# Editing a minibinder against a methyltransferase DNA binding domain

Target sequence: MTDSGTDDGEGALPPFAESVLDLTERIPPGRVMTYGDVAEYLGEGGPRQVGRVMALYGGAVPWWRVIRADGALLPGHEQRALARYREEGTPLRSTAGRGPARGSRAAEDLPRVDLKLARWDGR

Starting binder, 70 residues: PSFYYRILERLRRRLLDERDNPDIGYIIAVAMRVMLEKFRRRGQLSAEEVAAVEALAREVSRLMREARRQ

Computed backbone of the complex, before any changes:
């Protein structure tokens, strides 16, 4: 039988949620995993289910260390995530185009996590 | 202890780990209060668990005020 049954769907059951949160707490500063990496490491669920756990309970863990595969900063939390990456020395990569084009595009102001350098293998 | 209580204990551990980072500690303390209120409203914590978490939250708030004075 599932526990209290008060979770917001199948992917947020407490035992799975605890596994996701435990793993997130073990990611070293300066390193990241993708949502898919977490699911693969645990051998359970998928990136969507991991994302649901992070949406519900991510505030309890170093949430900025679990990210999308494209390295994009968490929408709505970009500045908070960026501050943490700079503090922890997490490798970032520029997505800004070079060149003379002047624009008001915010994308030129927001780097991405450099997964090539920052990805943690769980060891 | 319940899953929901353990979530709040994780927030406490994070706060202790981040005590040298007052701005980060403040954000964690706010998250702890928000989640406590949510879990309490949904009946996901016993009265004893609520009391224990409120005591921890007061301790956390005190430590954060001291850290920010420097």
């Amino acid at each position: 039988m599932t526990d209290s049954g008060t979770d917001d769907g199948e992917g947020a059951l407490p035992p799975f949620a605890e596994s996701v949160l435990d793993l997130t707490e073990r990611i070293p500063p300066g390193r990241v995993m993708t949502y898919g990496d977490v699911a693969e490491y645990l051998g359970e669920g998928g990136p969507r289910q991991v994302g649901r756990v992070m949406a519900l309970y991510g505030g309890a863990v170093p949430w900025w260390r679990v990210i999308r595969a494209d390295g994009a900063l968490l929408p709505g939390h970009e500045q908070r995530a960026l501050a943490r990456y700079r503090e922890e020395g997490t490798p970032l990569r520029s997505t800004a185009g070079r060149g003379p084009a002047r624009g008001s595009r915010a994308a030129e102001d927001l780097p991405r996590v450099d997964l090539k350098l920052a990805r943690w293998d769980g060891r | 202890p319940s899953f929901y209580y353990r979530i709040l204990e994780r927030l406490r551990r994070r706060l202790l780990d981040e005590r040298d980072n007052p701005d980060i500690g403040y954000i964690i303390a706010v998250a702890m209060r928000v989640m406590l209120e949510k879990f309490r409203r949904r009946g996901q914590l016993s009265a004893e668990e609520v009391a224990a978490v409120e005591a921890l939250a007061r301790e956390v708030s005190r430590l954060m005020r001291e850290a920010r004075r420097q």

The target is a Streptomycetaceae protein containing a methylated-DNA-[protein]-cysteine S-methyltransferase DNA binding domain. Its mostly helical site offers an acidic strip (Glu18, Asp22, Glu25), a largely nonpolar surface (including Pro14, Ala17, Leu21, Leu56, Tyr57 and Gly59 through Pro62) and a charged patch (Arg80, Arg84, Glu87).

Every structure and binding outcome here comes from computation rather than experiment. Each candidate is made from the working design, the best so far, and compared with it.

## L11W

Problem: What does L11W do to binding?

Solution: It greatly impairs predicted binding and is dropped. Leu11, in the binder's first helix, rests against target Ala60. With tryptophan, no reliable complex emerges, perhaps because the double ring is too bulky there.

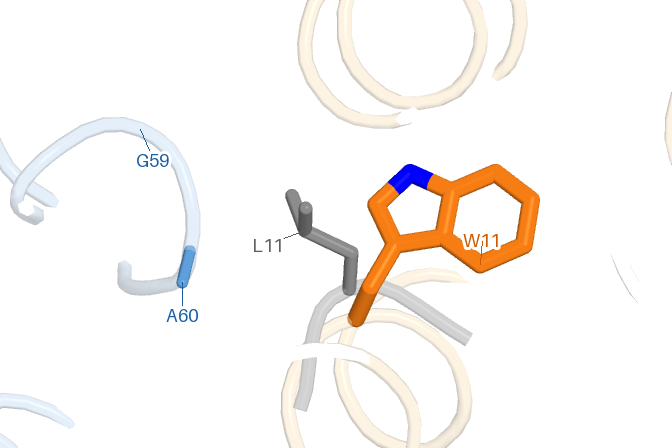
L11W overlaid on the earlier pose near target Gly59 and Ala60, with the old side chain gray, the new orange and target residues blue. Dashes in these pictures mark polar contacts in a single prediction; the description keeps to bonds found in a majority of the models.

## I24A

Problem: Would I24A bind less well than the working design?

Solution: No, it is predicted to bind better and becomes the working design. Ile24, in the binder's second helix, presses against target Arg84, whereas alanine only grazes it. A smaller side chain may leave the arginine more room.

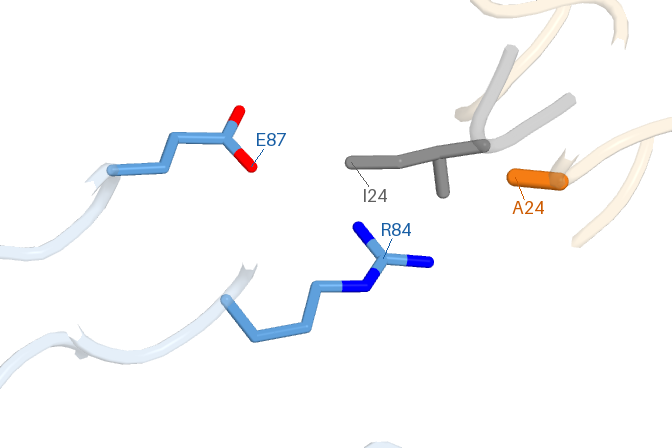
I24A beside target Arg84 and Glu87.

## R13K

Problem: If the binder carried R13K, would binding get stronger?

Solution: No, predicted binding stays about the same, so Arg13 remains. This first-helix arginine forms a salt bridge with target Glu25, while lysine finds no lasting partner. The bridge appears dispensable.

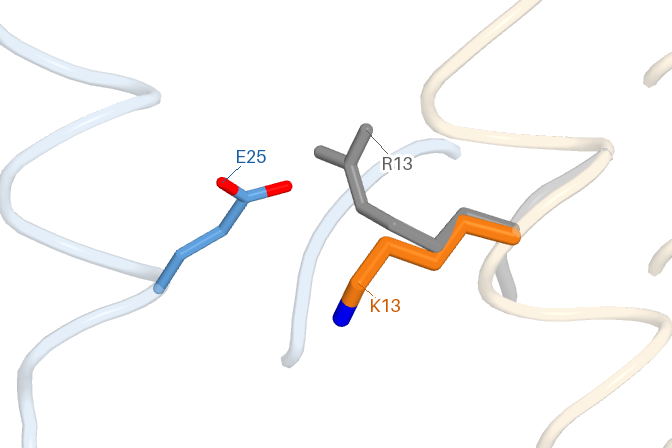
R13K beside target Glu25.

## F3K

Problem: Would F3K tighten or loosen the grip on the target?

Solution: It sharply loosens the modelled grip and is discarded. Phe3, early in the binder's first helix, lies against target Pro14, Ala17, Glu18 and Tyr57. Lysine leaves the binder's placement uncertain, plausibly because a flexible, charged chain suits this mostly nonpolar patch poorly.

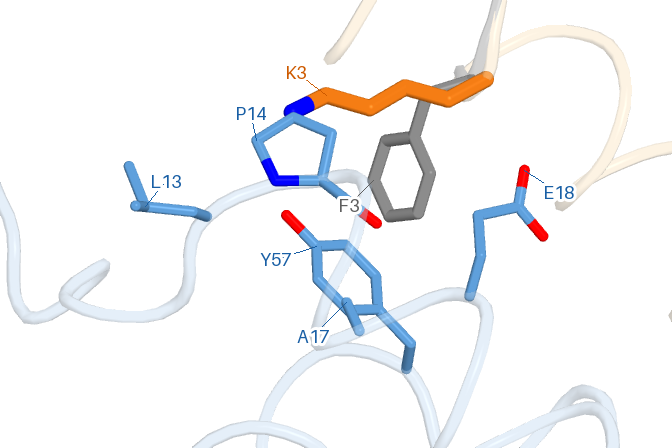
F3K overlaid on the earlier pose near target Pro14, Ala17, Glu18 and Tyr57.

## E18R+K38R

Problem: Does E18R+K38R make a better, worse or equivalent binder?

Solution: A far worse one, by prediction, so neither edit stays. Binder position 18, in the first helix, trades a salt bridge with target Arg84 for one with Glu87. Binder position 38, in the second, goes from brushing target Leu56 to hydrogen bonding with its backbone. These reasonable-looking contacts do not explain the loss.

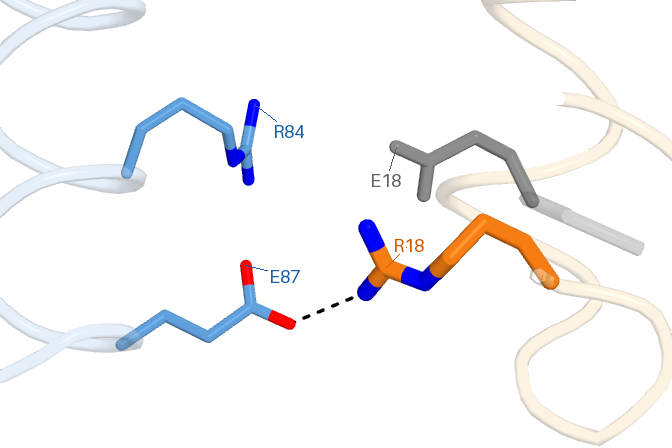
E18R beside target Arg84 and Glu87.

## R10H+Y26H

Problem: How does R10H+Y26H affect binding?

Solution: It severely impairs computed binding and is set aside. First-helix Arg10 forms salt bridges with target Glu18, Asp22 and Glu25 and leans on Leu21 and Ala60; second-helix Tyr26 has no consistent contact. The candidate cannot be placed reliably. Shorter, mostly neutral histidine probably cannot serve the acidic strip, though both edits may contribute.

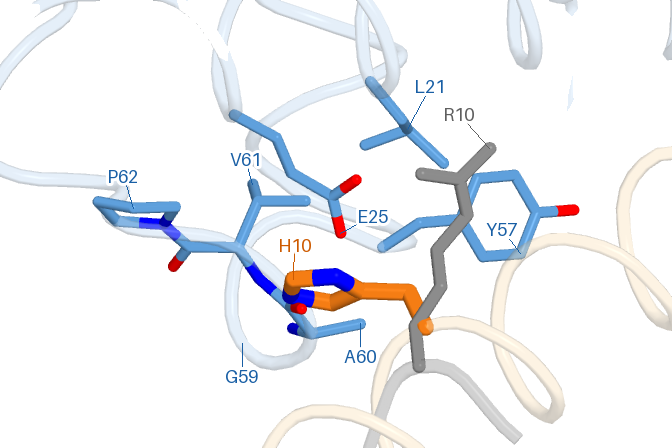
R10H overlaid on the earlier pose near target Leu21, Glu25 and Ala60.

## M35R+Q44D

Problem: Would M35R+Q44D bind less well than the working design?

Solution: Yes, it is expected to bind far less well and is dropped. Second-helix Met35 skims target Leu56 and Tyr57, while Gln44, in a binder loop, has no regular partner. No dependable arrangement emerges after the edits. Charge beside nonpolar residues may be costly, but neither edit is isolated.

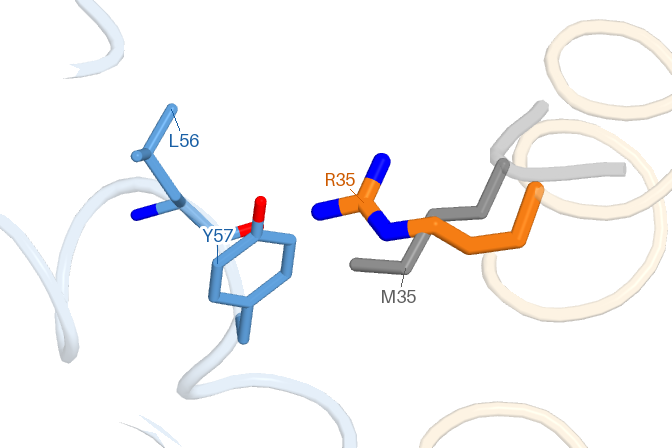
M35R overlaid on the earlier pose near target Leu56 and Tyr57.

## A24L

Problem: If the binder carried A24L, would binding strengthen?

Solution: No, predicted binding weakens greatly, so Ala24 stays. Leucine restores this second-helix position's packing against target Arg84, and binder Arg14 no longer sits near that like charge. Both changes look helpful, yet alanine outperforms leucine and isoleucine alike, suggesting that bulk here is unwelcome.

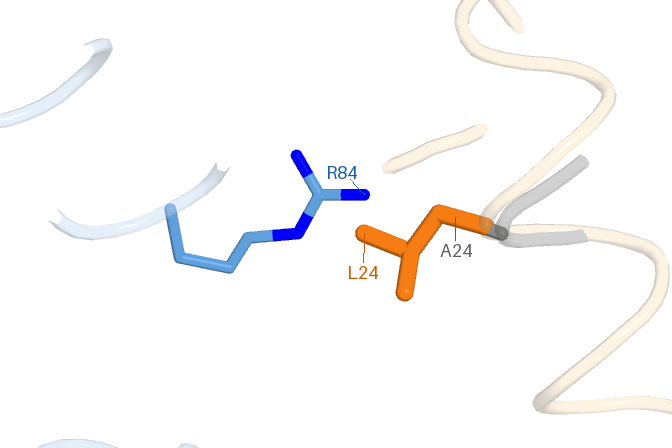
A24L beside target Arg84.

## I7V+R42M

Problem: Would I7V+R42M tighten or loosen the grip?

Solution: Likely neither: predicted binding is similar, and the working design stands. Valine, like isoleucine, meets target Tyr57 from the first helix, and binder Phe3 gains contact with target Leu21. Second-helix position 42 loses its salt bridge to target Asp8. These changes may be minor or may cancel.

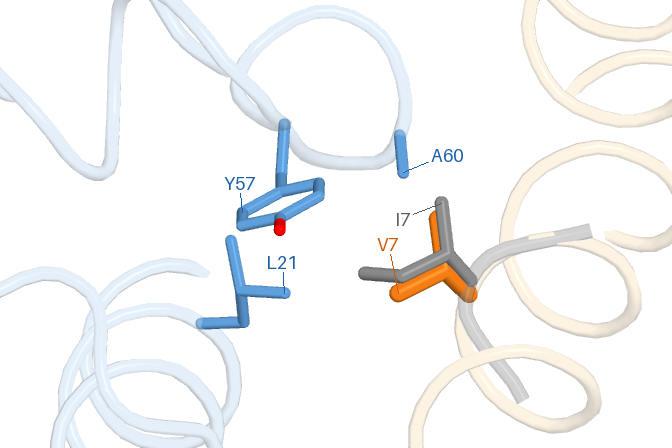
I7V beside target Leu21, Tyr57 and Ala60.

## F3I

Problem: Is the F3I binder better, worse or equivalent?

Solution: It is predicted to be much worse, so Phe3 stays. Without the ring against target Pro14, Ala17, Glu18 and Tyr57, the binder has no convincing placement. Isoleucine is also nonpolar, so shape seems to matter too.

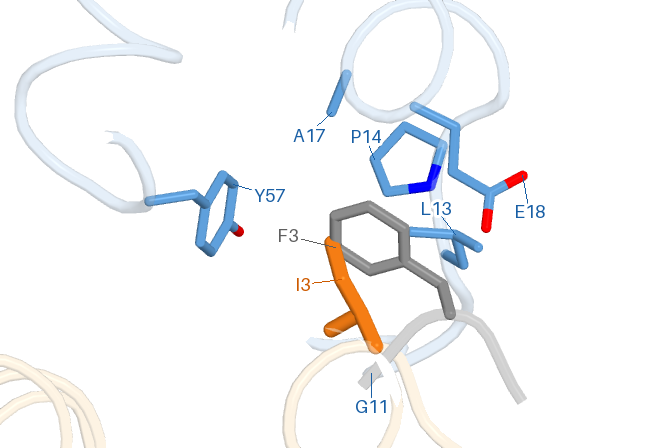
F3I beside target Pro14, Ala17, Glu18 and Tyr57.

## F3V+I7Y

Problem: What does F3V+I7Y do to binding?

Solution: It badly impairs modelled binding and is discarded. Binder Phe3 and Ile7, a helical turn apart, both touch target Tyr57. Shrinking one and enlarging the other leaves the complex uncertain. Losing the Phe3 ring could suffice, so tyrosine's effect is unknown.

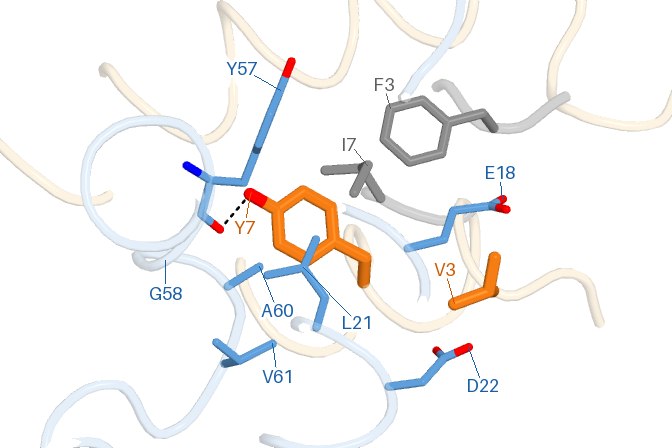
F3V+I7Y near target Glu18, Leu21, Tyr57 and Ala60.

## R10Y

Problem: Would R10Y bind less well than the working design?

Solution: Yes, far less well in the prediction, so Arg10 stays. The candidate yields no trustworthy bound structure. Tyrosine cannot replace arginine's salt bridges to target Glu18, Asp22 and Glu25, which suggests that positive charge and reach matter here.

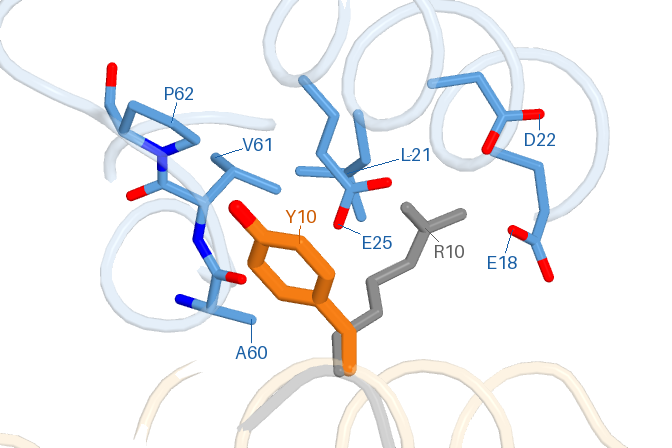
R10Y overlaid on the earlier pose near target Glu18, Asp22 and Glu25.

## F3W+R10M

Problem: With F3W+R10M, would binding get stronger?

Solution: No, computed binding falls steeply, and both edits are dropped. The binder's position becomes uncertain. Methionine offers the target's acidic strip no charge, and tryptophan may crowd the patch around target Pro14 and Tyr57, but their effects cannot be separated.

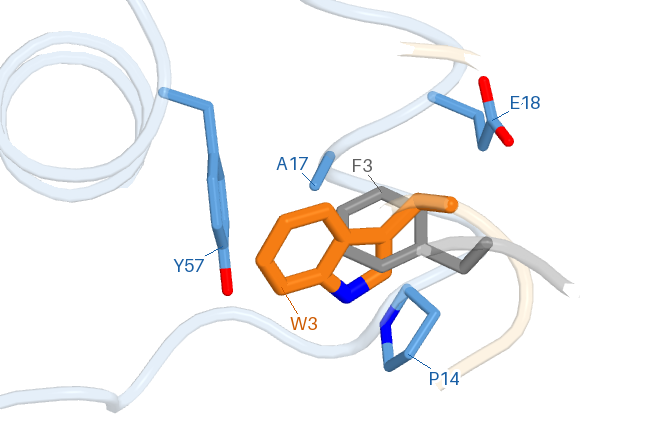
F3W overlaid on the earlier pose near target Pro14, Ala17, Glu18 and Tyr57.

## E18R+N21V

Problem: Would E18R+N21V tighten or loosen the grip?

Solution: Likely neither, by prediction, so the working design is unchanged. Binder position 18 loses its bridge to target Arg84, and loop position 21 lacks a stable contact before and after. The binder shifts: its Tyr26 settles against target Gly59, Trp63 and His77, while its Ile27 and Phe39 leave target Arg80 and Tyr57, respectively. Gains may offset losses.

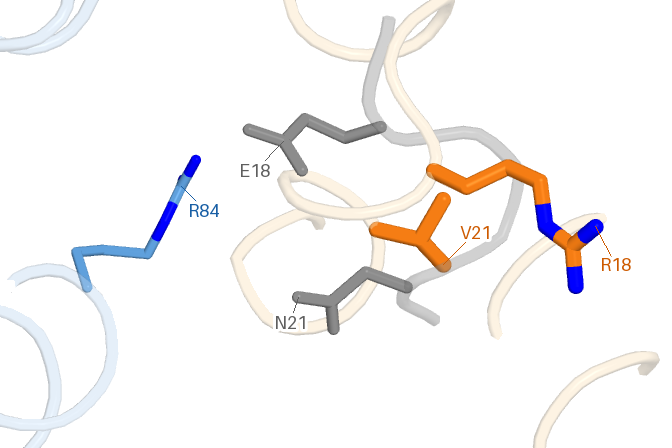
E18R+N21V near target Arg84.

## E9L+L11F

Problem: Does E9L+L11F make a better, worse or equivalent binder?

Solution: A better one, by prediction, and both first-helix edits join the working design. Position 9 holds no persistent target contact either way. Phe11 keeps leucine's contact with target Ala60 and adds Gly59. Its flat ring may cover these small residues where tryptophan is too large, though E9L could also contribute.

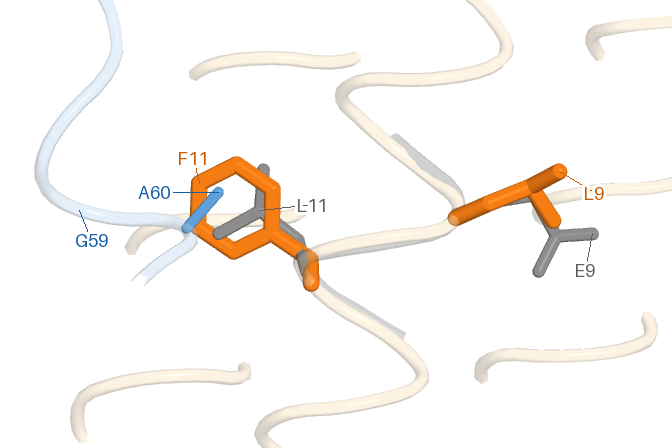
E9L+L11F with target Gly59 and Ala60.

## I28E+M35R

Problem: How does I28E+M35R affect binding?

Solution: It greatly impairs predicted binding and is not kept. In the binder's second helix, position 28 swaps a faint contact with target Arg84 for one with Gly59, Arg35 lies more fully against target Leu56 than methionine does, and Ile27 loses target Arg80. New charges near a nonpolar surface may be responsible. Both candidates carrying M35R fare poorly, but neither isolates it.

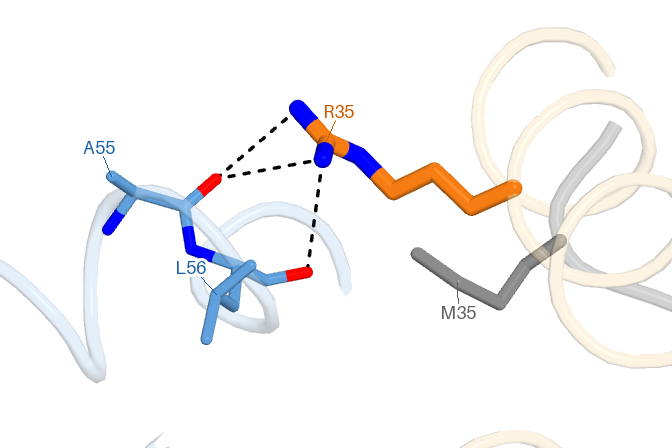
M35R beside target Ala55 and Leu56.

## The final design

The best design is E9L+L11F+I24A, predicted to bind far better than the start, with a confidently modelled interface.

Final sequence: PSFYYRILLRFRRRLLDERDNPDAGYIIAVAMRVMLEKFRRRGQLSAEEVAAVEALAREVSRLMREARRQ

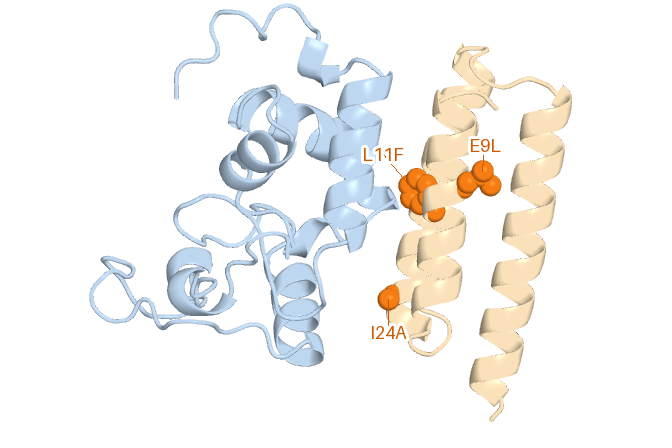
The final complex, with the target pale blue, the binder pale orange and side chains that differ from the start as orange spheres.

## What this target wants

The predictions favor an interface carried by the binder's first helix, with phenylalanine at 3 against target Pro14, Ala17 and Tyr57, and arginine at 10 across the acidic strip. They also favor alanine at 24 and, tested only alongside Leu9, phenylalanine at 11 over target Gly59 and Ala60.

In the final model, supporting contacts run from binder Arg6 to target Glu18, binder Arg14 to target Ala60 through Pro62, and binder Ile7 and Phe39 to target Tyr57. Binder Glu18, Asn21 and Ile27 meet target Arg84, Glu87 and Arg80, respectively. Lysine at binder position 13 and valine at 7 appear tolerated.

The predictions argue against replacing binder Phe3 or Arg10, placing tryptophan at 11 or adding bulk at 24. Less certainly, they also disfavor new charges at binder positions 28 and 35.